# An antibody Fv against a Streptomyces AbiEii toxin

The target is the nucleotidyl transferase AbiEii toxin of a Streptomyces type IV toxin-antitoxin system.

Target sequence: MNLTDLHRRLLADVLTVGGPYPLVLTGGYAVQAHGLVDRLSQDLDVATENPERMENIAATVRTGLVLSLEDVVGTKVRALADRGLARDLIDVRAAADRWSHAELETLGRRHARDTFDLDDLQARLTSIDWIDDAEFAAYGLDEESTAELRRWAQSWADDITERLHELEVDDDI

Starting Fv, numbered sequentially along each chain: VH: EVQLVESGGGLVQPGGSLRLSCAASGFTSDDDHMHWVRQAPGKGLEWVASISPKYGSTYYADSVKGRFTISADTSKNTAYLQMNSLRAEDTAVYYCARTDWDLIPALAYWGQGTLVTVSS VL: DIQMTQSPSSLSASVGDRVTITCRASQSIGVLLAWYQQKPGKAPKLLIYSVSRLQSGVPSRFSGSRSGTDFTLTISSLQPEDFATYYCQQSRNKLLTFGQGTKVEIK

Backbone model:
């Protein structure tokens, strides 16, 4: 793999990792991905003849792109737990096709300066019933998408409730 | 500095009407819901009605549905409770309250209340 | 409708006592449960939100807990200013409901 092939692969990887997500979610990713590619492009100016080393560099970059997207998703999960706004629900829902409930919680925990509390996340997910359909409609969600978002949030809240209840079993009489 | 001030209470005959007002000040957002909660003499708290001022959605307790109407004027930061067909059991102190969304919809702010007496 | 059943309706206690008040929801409300304190002639005051989170300015002797649909307010060492009526309230949905209240009186 030559330098031109590596740059083409890096661009394809940026688009593949970040491409399916809404612009507001991927904005922070795009900045981080650009910075990562620039740093590694400077290293590649030292030209290497070893194809195995070029493959190792490509694998390292792809790992870094995935971690950059995970950092953005984790930031969005933290915002959902801290604020619980309609935008926060919409943004995290966009990531839910790739990450499970537990994976999203783990990503949010990595971005907590303070203790990330599942009780806070559960409360915000359950609080979706306080957000009017009109507020989701202002973000362009139709009735079906809004109903799906509400089912998604409640399903996650129920999952958290079941897991917290199981942790409390030894305390029950 | 956050304040809620109720007004419009008084004495009214059964079947009569009153309009309560709740003036809000010191709030920087209209995303929070406004609520009316009443307390009959010597009794507990009873939720009456709520409104989302930004979107106008309204909710009522069964005991007042069809008789009371909650509304808001966002330009004045004021919520209203129009009470029609009043009954003796509507006698209570009426509190205005507001959620603080940072507190995961708890009623963080309360006014001092206005007394409504429904008596022949 | 979500019904909140609060107990006891009243209790007598001495300064320094540990006081426990319970509230049961008729269905799951998650952690969307608040506690209020009300003194005679005054508006209610928020003490605790989301089961266990203390409102700013509330002393640490107040605590809240949950087991399933059973919720508990605890005052670890009762003080003279704590003699009041306490209410739980669910905010799981916009049809809010309060418990019946618990009056805490000086023994």
């Amino acid at each position: 793999m030559n330098l031109t092939d590596l740059h083409r692969r890096l661009l394809a990887d940026v688009l593949t990792v970040g491409g399916p997500y809404p612009l507001v979610l991927t904005g922070g990713y795009a900045v981080q991905a650009h910075g990562l590619v620039d740093r590694l492009s400077q290293d590649l100016d030292v030209a290497t003849e070893n194809p195995e080393r070029m493959e190792n560099i490509a694998a390292t970059v792809r790992t870094g792109l995935v971690l950059s997207l995970e950092d953005v998703v984790g930031t969005k999960v933290r915002a959902l737990a801290d604020r619980g706004l309609a935008r926060d629900l919409i943004d995290v829902r966009a990531a839910a096709d790739r990450w499970s409930h537990a994976e999203l919680e783990t990503l949010g925990r990595r971005h907590a300066r303070d203790t990330f509390d599942l009780d806070d996340l559960q409360a915000r997910l359950t609080s979706i019933d306080w957000i009017d359909d009109a507020e989701f409609a202002a973000y362009g969600l139709d009735e079906e998408s809004t109903a799906e978002l509400r089912r998604w949030a409640q399903s996650w809240a129920d999952d958290i409730t079941e897991r917290l209840h199981e942790l409390e079993v030894d305390d029950d009489i | 500095e956050v304040q809620l001030v109720e007004s419009g209470g008084g004495l009214v005959q059964p079947g009569g009407s009153l309009r309560l007002s709740c003036a809000a000040s010191g709030f920087t957002s209209d995303d929070d819901h406004m609520h009316w909660v009443r307390q009959a003499p010597g009794k507990g708290l009873e939720w009456v009605a709520s409104i989302s001022p930004k979107y106008g959605s309204t909710y009522y307790a069964d005991s007042v549905k069809g008789r009371f109407t909650i509304s808001a004027d966002t330009s004045k930061n004021t919520a209203y409770l129009q009470m029609n067909s009043l009954r003796a059991e509507d006698t209570a102190v009426y509190y205005c309250a507001r959620t603080d969304w940072d507190l995961i919809p708890a009623l963080a702010y309360w006014g001092q209340g206005t007394l409504v007496t429904v008596s022949s | 409708d979500i019904q909140m059943t609060q107990s006891p309706s009243s209790l007598s206690a001495s300064v320094g006592d540990r006081v426990t008040i319970t509230c049961r929801a008729s269905q799951s409300i998650g952690v969307l449960l608040a506690w209020y304190q009300q003194k005679p002639g005054k508006a209610p005051k928020l003490l605790i939100y989301s089961v266990s989170r203390l409102q700013s300015g509330v002393p640490s002797r107040f605590s809240g807990s949950r087991s399933g649909t059973d919720f508990t307010l605890t005052i670890s060492s009762l003080q003279p200013e704590d003699f009041a009526t306490y209410y739980c309230q669910q905010s799981r949905n916009k049809l809010l409901t309060f418990g019946q209240g618990t009056k805490v009186e000086i023994k």

All structures and outcomes here come from computed predictions, and no affinity has been measured.

## CDR-L3 and CDR-H2

Swap in light-chain R92K and the binder is predicted to bind much like the starting template. Arg92, in CDR-L3, packs on the target's Thr126, forms a salt bridge with Asp129 and hydrogen-bonds to Gln154. Lysine keeps the packing and the salt bridge, so the lost hydrogen bond seems dispensable. The template keeps arginine.

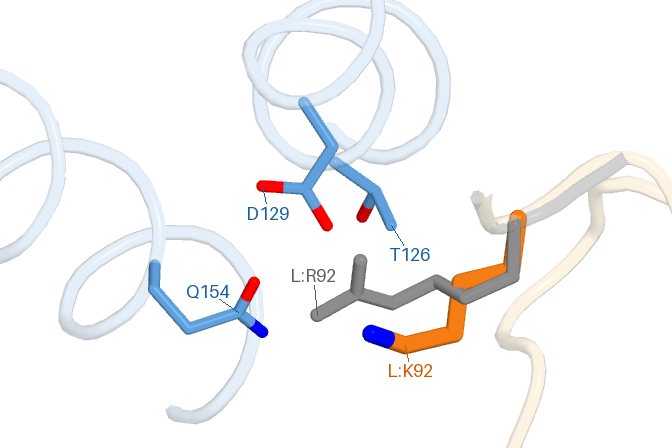
Light-chain R92K, with the old side chain in gray, the new one in orange and the target's Thr126, Asp129 and Gln154 in blue. These views use one predicted model apiece and draw its polar contacts as dashes; the text counts only contacts that most of the models share.

Taken alone, the heavy-chain Y55F variant may well bind as tightly as the template, going by the prediction. Both rings rest against the target's Ala134 and Glu135, which suggests that the hydroxyl of this CDR-H2 tyrosine adds little. Tyr55 stays.

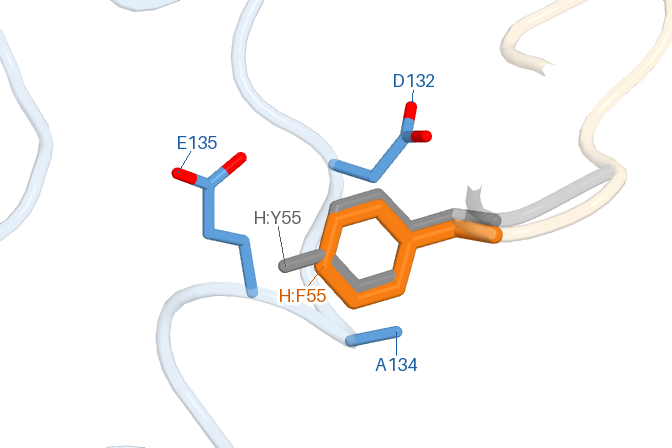
Heavy-chain Y55F beside the target's Asp132, Ala134 and Glu135.

For the modelled complex, heavy-chain Y55G/light-chain L32S is an affinity-neutral change. Glycine gives up the packing on the target's Ala134 and Glu135. In CDR-L1, serine trades leucine's contacts with target Ala123, Thr126 and Ser127 for a hydrogen bond to Thr126. Heavy-chain Ser57 also gains a backbone hydrogen bond to target Asp132, while heavy-chain Trp101 leaves target Gly84. The new polar contacts may offset the lost packing, but neither substitution is kept.

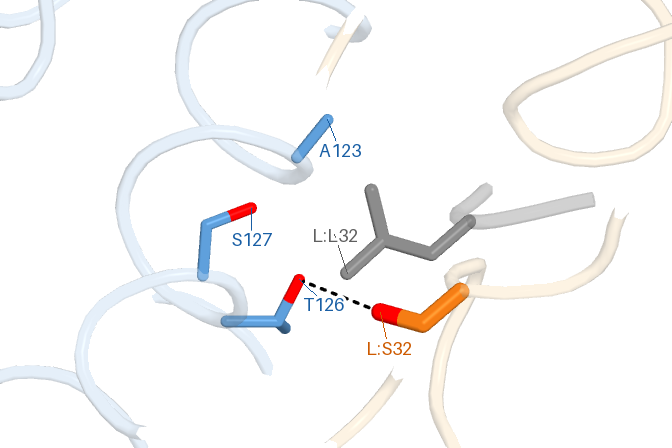
Light-chain L32S with the target's Ala123, Thr126 and Ser127.

## The light chain along the target's helices

Light-chain G30Y against the template: stronger predicted binding. Gly30 in CDR-L1 has no steady contact with the target. Tyrosine lays its ring against the target's Gln122, Thr126 and Ala157 and hydrogen-bonds to Gln154 and Asp158. A large ring with a polar tip seems well suited to bridging these helical stretches, and this design becomes the template.

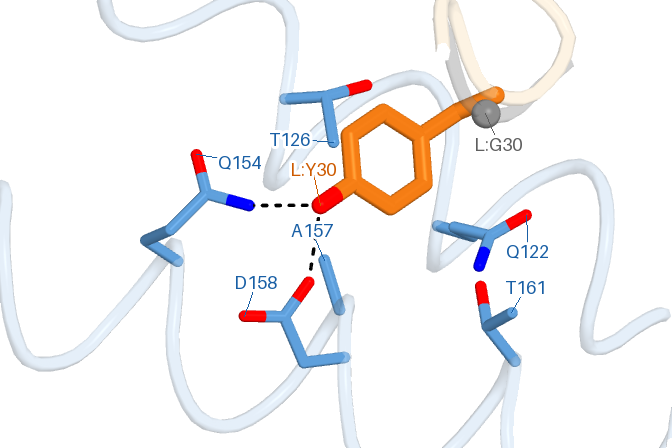
Light-chain G30Y with the target's Gln122, Thr126, Gln154, Ala157, Asp158 and Thr161.

In this model, light-chain L32G appears to leave the binder worse at binding the target. Leucine's packing on target Ala123 and Thr126 disappears, and light-chain Ser91 stops packing on target Trp130. Serine was tolerated here in the earlier pair, perhaps because it offers a hydrogen bond in exchange, whereas glycine offers nothing. Leu32 stays.

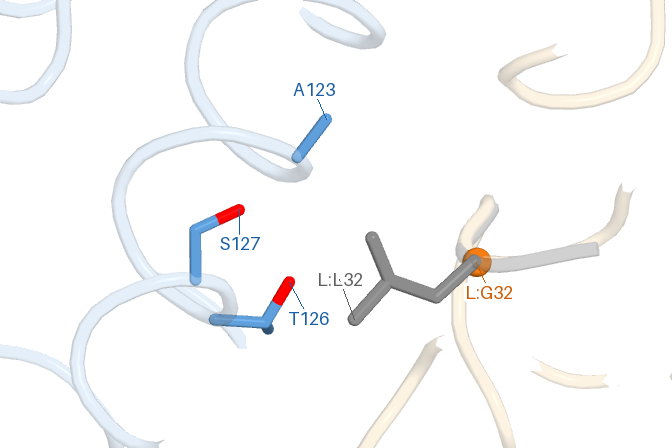
Light-chain L32G beside the target's Ala123, Thr126 and Ser127.

Swap in light-chain R92F and the model gives a weaker binder. Phenylalanine packs on the target's Thr126 but can make neither the salt bridge to Asp129 nor the hydrogen bond to Gln154, and light-chain Ser91 again loses its packing on target Trp130. Since lysine was tolerated, the positive charge is probably what matters, and the template retains Arg92.

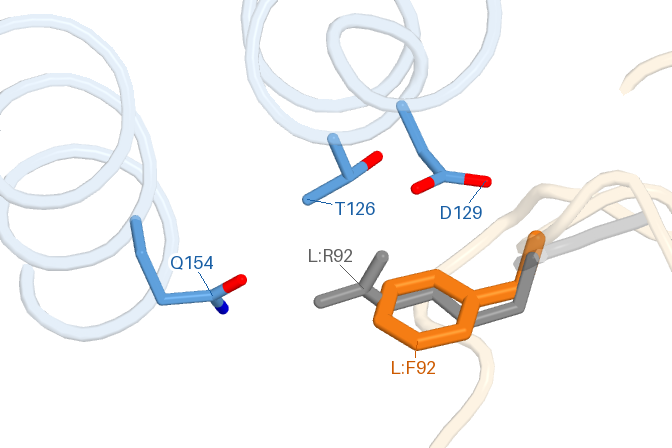
Light-chain R92F with the target's Thr126, Asp129 and Gln154.

## CDR-H3 and the loops around it

On its own, heavy-chain I104F is predicted to bind more tightly than the template. Isoleucine in CDR-H3 packs on the target's Ala123 and Arg124, and phenylalanine keeps both while reaching Asp120. Light-chain Tyr30, Val31 and Leu32 each give up some packing, but the broader cover of this helix by a flat ring apparently outweighs that. Phe104 joins Tyr30 in the template.

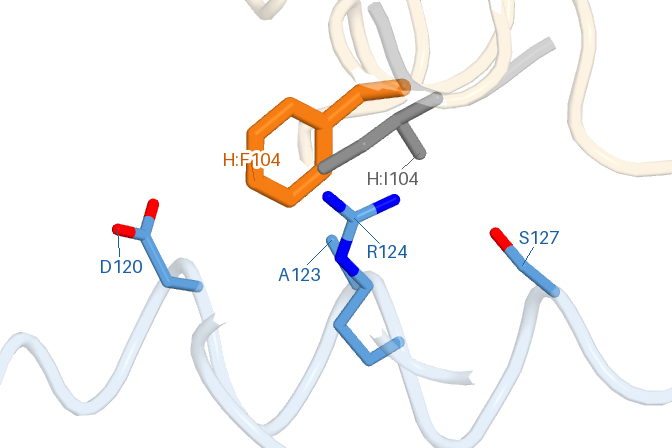
Heavy-chain I104F with the target's Asp120, Ala123, Arg124 and Ser127.

In the computed complex, heavy-chain F104G/light-chain L32I is an affinity-reducing change. Isoleucine packs on target Ala123 just as leucine does, but glycine only grazes target Arg124, and heavy-chain Thr99 comes off target Trp130. New hydrogen bonds from heavy-chain Trp101 and Asp102 do not make up the difference. The missing ring is the likelier cause, although the pair cannot prove it, and both substitutions are dropped.

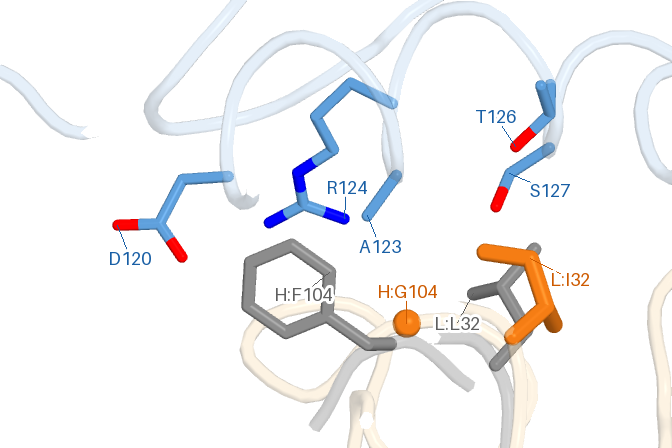
Heavy-chain F104G/light-chain L32I with the target's Asp120, Ala123, Arg124, Thr126 and Ser127.

Heavy-chain Y55M/light-chain K94N versus the template: far weaker in the prediction. Methionine keeps tyrosine's contacts with the target's Ala134 and Glu135 and adds Asp132. Asparagine, in CDR-L3, still packs on target Trp130 and hydrogen-bonds to the Asp129 backbone, but it loses lysine's salt bridge to Asp132. Heavy-chain Tyr59 lets go of that same aspartate, and other packing shifts. Position 55 has been forgiving, so suspicion falls on the lost charge, without isolating it. The template is unchanged.

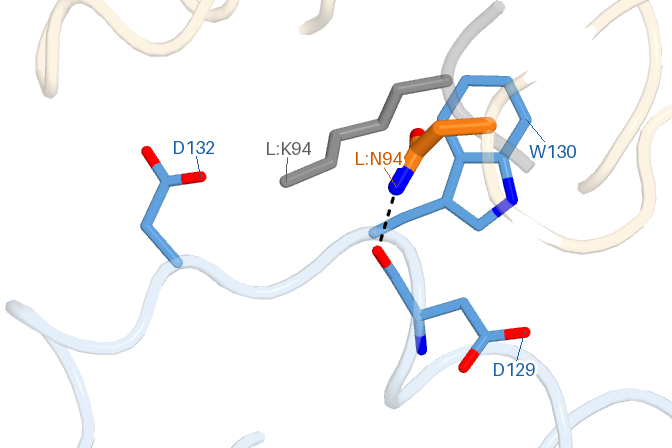
Light-chain K94N with the target's Asp129, Trp130 and Asp132.

In this model, light-chain R92L leaves the binder worse at binding. Here arginine pairs with the target's Asp129, packs on Thr126, and hydrogen-bonds to Gln154 and the Thr126 backbone. Leucine merely brushes Thr126, Asp129 and Trp130. As with phenylalanine, a hydrophobic side chain seems a poor partner for the carboxylate, and it is not adopted.

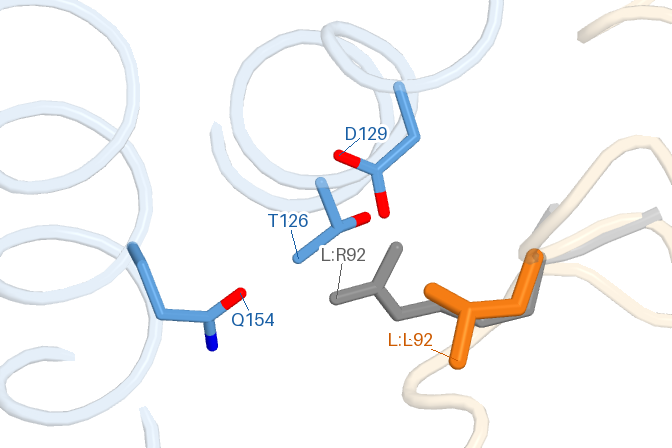
Light-chain R92L beside the target's Thr126, Asp129 and Gln154.

Swap in heavy-chain S52N/P105Q and the binder ends up stronger in the prediction. Ser52 in CDR-H2 hardly reaches the target's Asp132 in this template, whereas the longer asparagine hydrogen-bonds to it. In CDR-H3, glutamine preserves proline's packing on target Trp130 and adds a hydrogen bond to Ser127. Heavy-chain Asp102 also regains a backbone hydrogen bond to target Arg124. Each amide finds a polar partner, so either or both could be responsible, and they enter the template together.

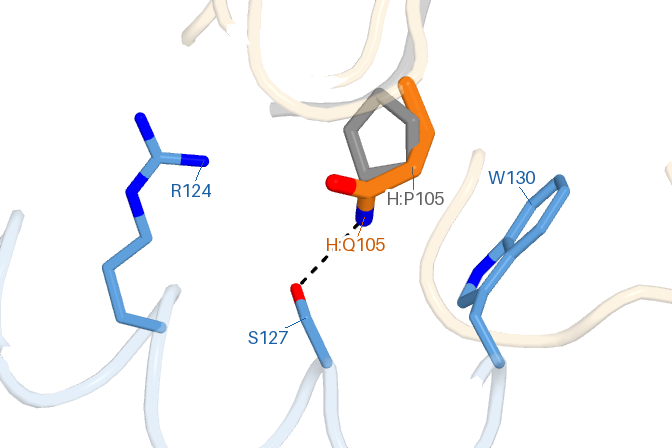
Heavy-chain P105Q with the target's Arg124, Ser127 and Trp130.

The heavy-chain S57R/W101S variant is expected to bind less tightly than this template. Trp101 in CDR-H3 packs on the target's Gly84, Ser127, Trp130 and Ile131 and hydrogen-bonds to the Arg83 backbone. Serine retains only the hydrogen bond from its own backbone to target Arg124. Arg57, despite its complementary charge, loses Ser57's hydrogen bond to target Asp132, and heavy-chain Asn52 and Tyr59 lose theirs too. Both the missing indole and the disturbed network could contribute, and neither substitution is kept.

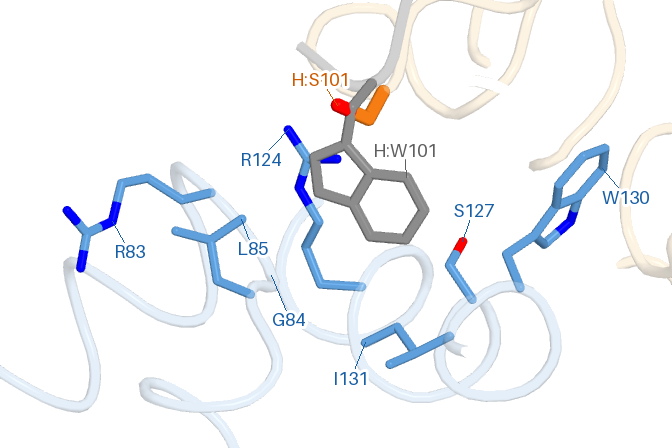
Heavy-chain W101S with the target's Arg83, Gly84, Leu85, Arg124, Ser127, Trp130 and Ile131.

## The light-chain loops and the target's acidic residues

For the modelled complex, heavy-chain Y55G/light-chain K94R is affinity-neutral. Glycine makes only glancing contact with the target's Asp132, Ala134 and Glu135, though heavy-chain Asn52 and Lys54 now engage Glu135. Arginine keeps lysine's salt bridge to target Asp132 and its packing on Trp130, and adds hydrogen bonds to the backbone of Asp129 and Trp130. This fits a need for positive charge at light-chain 94 and little need for a ring at heavy-chain 55. The template stands.

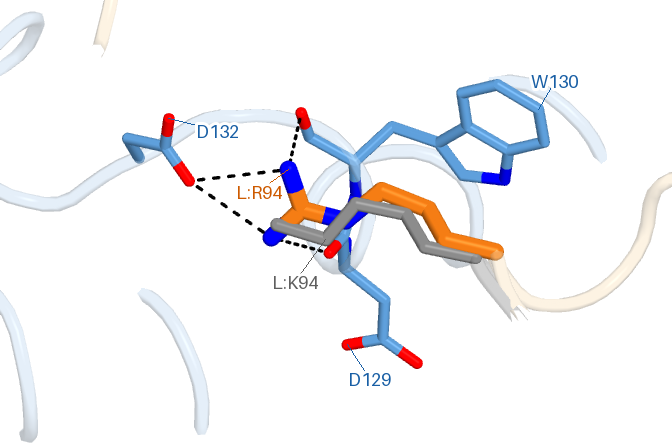
Light-chain K94R with the target's Asp129, Trp130 and Asp132.

Light-chain Y30D/K94I compared with the template: far weaker predicted binding. The model cannot place this variant reliably, so there are no new contacts to read. It removes the tyrosine that engages the target's Gln122, Thr126 and Gln154, along with the lysine that pairs with Asp132. Aspartate might also be repelled by nearby target Asp119 and Asp158. The blame cannot be apportioned, and both substitutions are discarded.

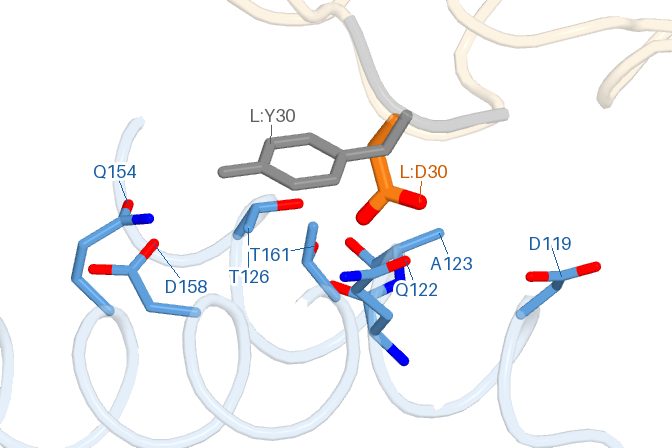
Light-chain Y30D, laid onto the template's pose, with the target's Asp119, Gln122, Thr126, Gln154 and Asp158.

In this model, light-chain R53K appears to leave the binder no better or worse at binding. Either side chain reaches from CDR-L2 to form a salt bridge with the target's Asp120, so the two cations look interchangeable. Arg53 remains.

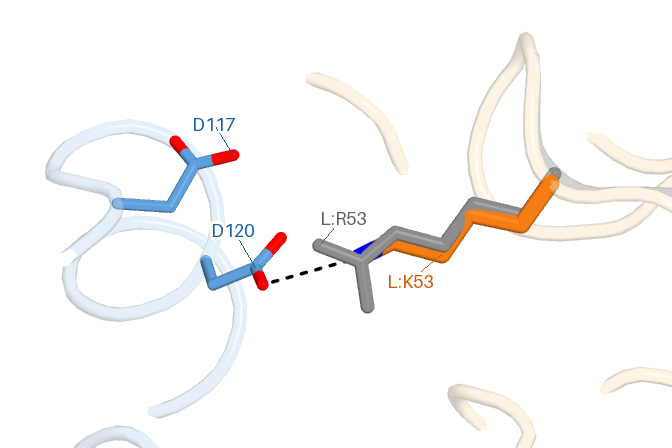
Light-chain R53K with the target's Asp117 and Asp120.

Swap in light-chain N93T and predicted binding stays level with the template. Asparagine and threonine both only skim the target's Trp130. Heavy-chain Tyr59 loses its hydrogen bond to target Asp132 at no evident cost, and Asn93 is retained.

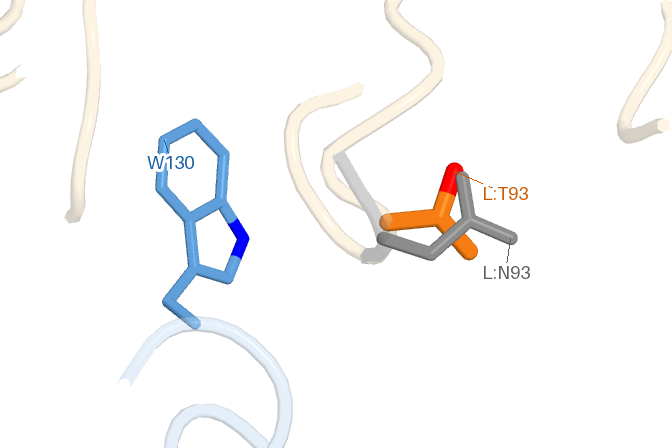
Light-chain N93T beside the target's Trp130.

Taken alone on the current template, light-chain R92K is again predicted to bind about as tightly. Lysine keeps the salt bridge to the target's Asp129 and gains a backbone hydrogen bond to Trp130, while arginine's hydrogen bonds to Thr126 and Gln154 go. Light-chain Lys94 loses its salt bridge to target Asp132 as well, and heavy-chain Tyr59 its hydrogen bond. The contacts do not explain why this costs nothing, which cautions against resting too much on that one bridge. Arg92 stays.

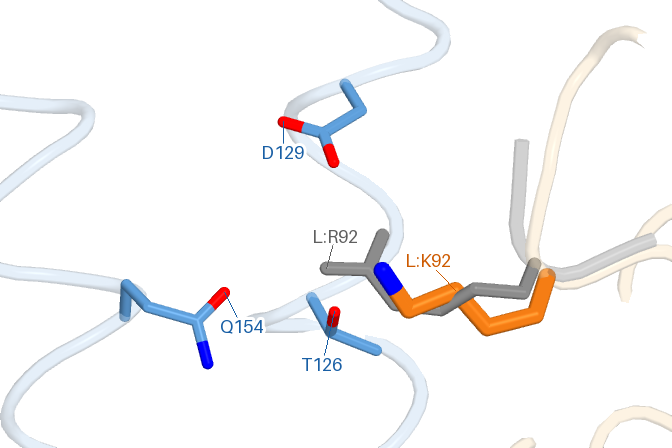
Light-chain R92K on the current template, with the target's Thr126, Asp129 and Gln154.

## What the target wants from a binder

The best design carries heavy-chain S52N/I104F/P105Q and light-chain G30Y. It is predicted to bind far better than the starting Fv, with a confidently modelled interface.

Final sequence: VH: EVQLVESGGGLVQPGGSLRLSCAASGFTSDDDHMHWVRQAPGKGLEWVASINPKYGSTYYADSVKGRFTISADTSKNTAYLQMNSLRAEDTAVYYCARTDWDLFQALAYWGQGTLVTVSS VL: DIQMTQSPSSLSASVGDRVTITCRASQSIYVLLAWYQQKPGKAPKLLIYSVSRLQSGVPSRFSGSRSGTDFTLTISSLQPEDFATYYCQQSRNKLLTFGQGTKVEIK

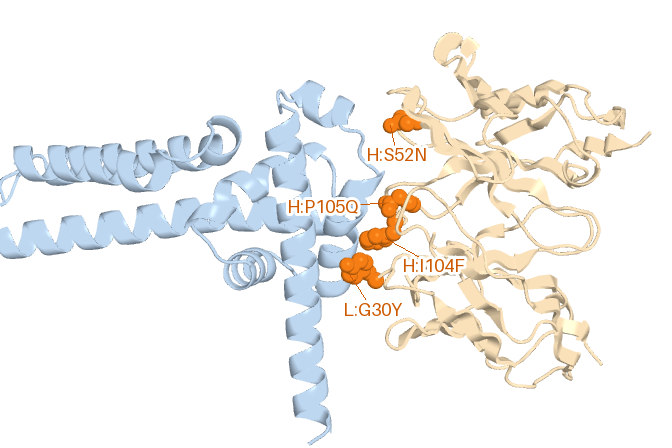
The final complex, with the target in pale blue, the binder in pale orange and the side chains that differ from the start as orange spheres.

The predictions favor a binder that encloses the target's Trp130, here with heavy-chain His33, His35, Thr99, Trp101 and Gln105 and light-chain Lys94 and Leu96. They favor aromatic rings on the neighboring helical surface: tyrosine at light-chain 30 and phenylalanine at heavy-chain 104, each supported by a single substitution, and probably tryptophan at heavy-chain 101. The amides at heavy-chain 52 and 105, facing target Asp132 and Ser127, are favored as a pair.

The target's aspartates appear to call for positive partners. Arginine or lysine serves at light-chain 92 opposite Asp129 and at light-chain 53 opposite Asp120, where no uncharged residue was tried. The same probably holds at light-chain 94 opposite Asp132, although that evidence comes from paired substitutions. Heavy-chain 55 and light-chain 93 look tolerant.

The predictions argue against hydrophobic residues at light-chain 92 and glycine at light-chain 32. With less certainty about the individual substitutions, they also argue against removing the charge at light-chain 94, or replacing the rings at light-chain 30 and heavy-chain 101 and 104 with small residues.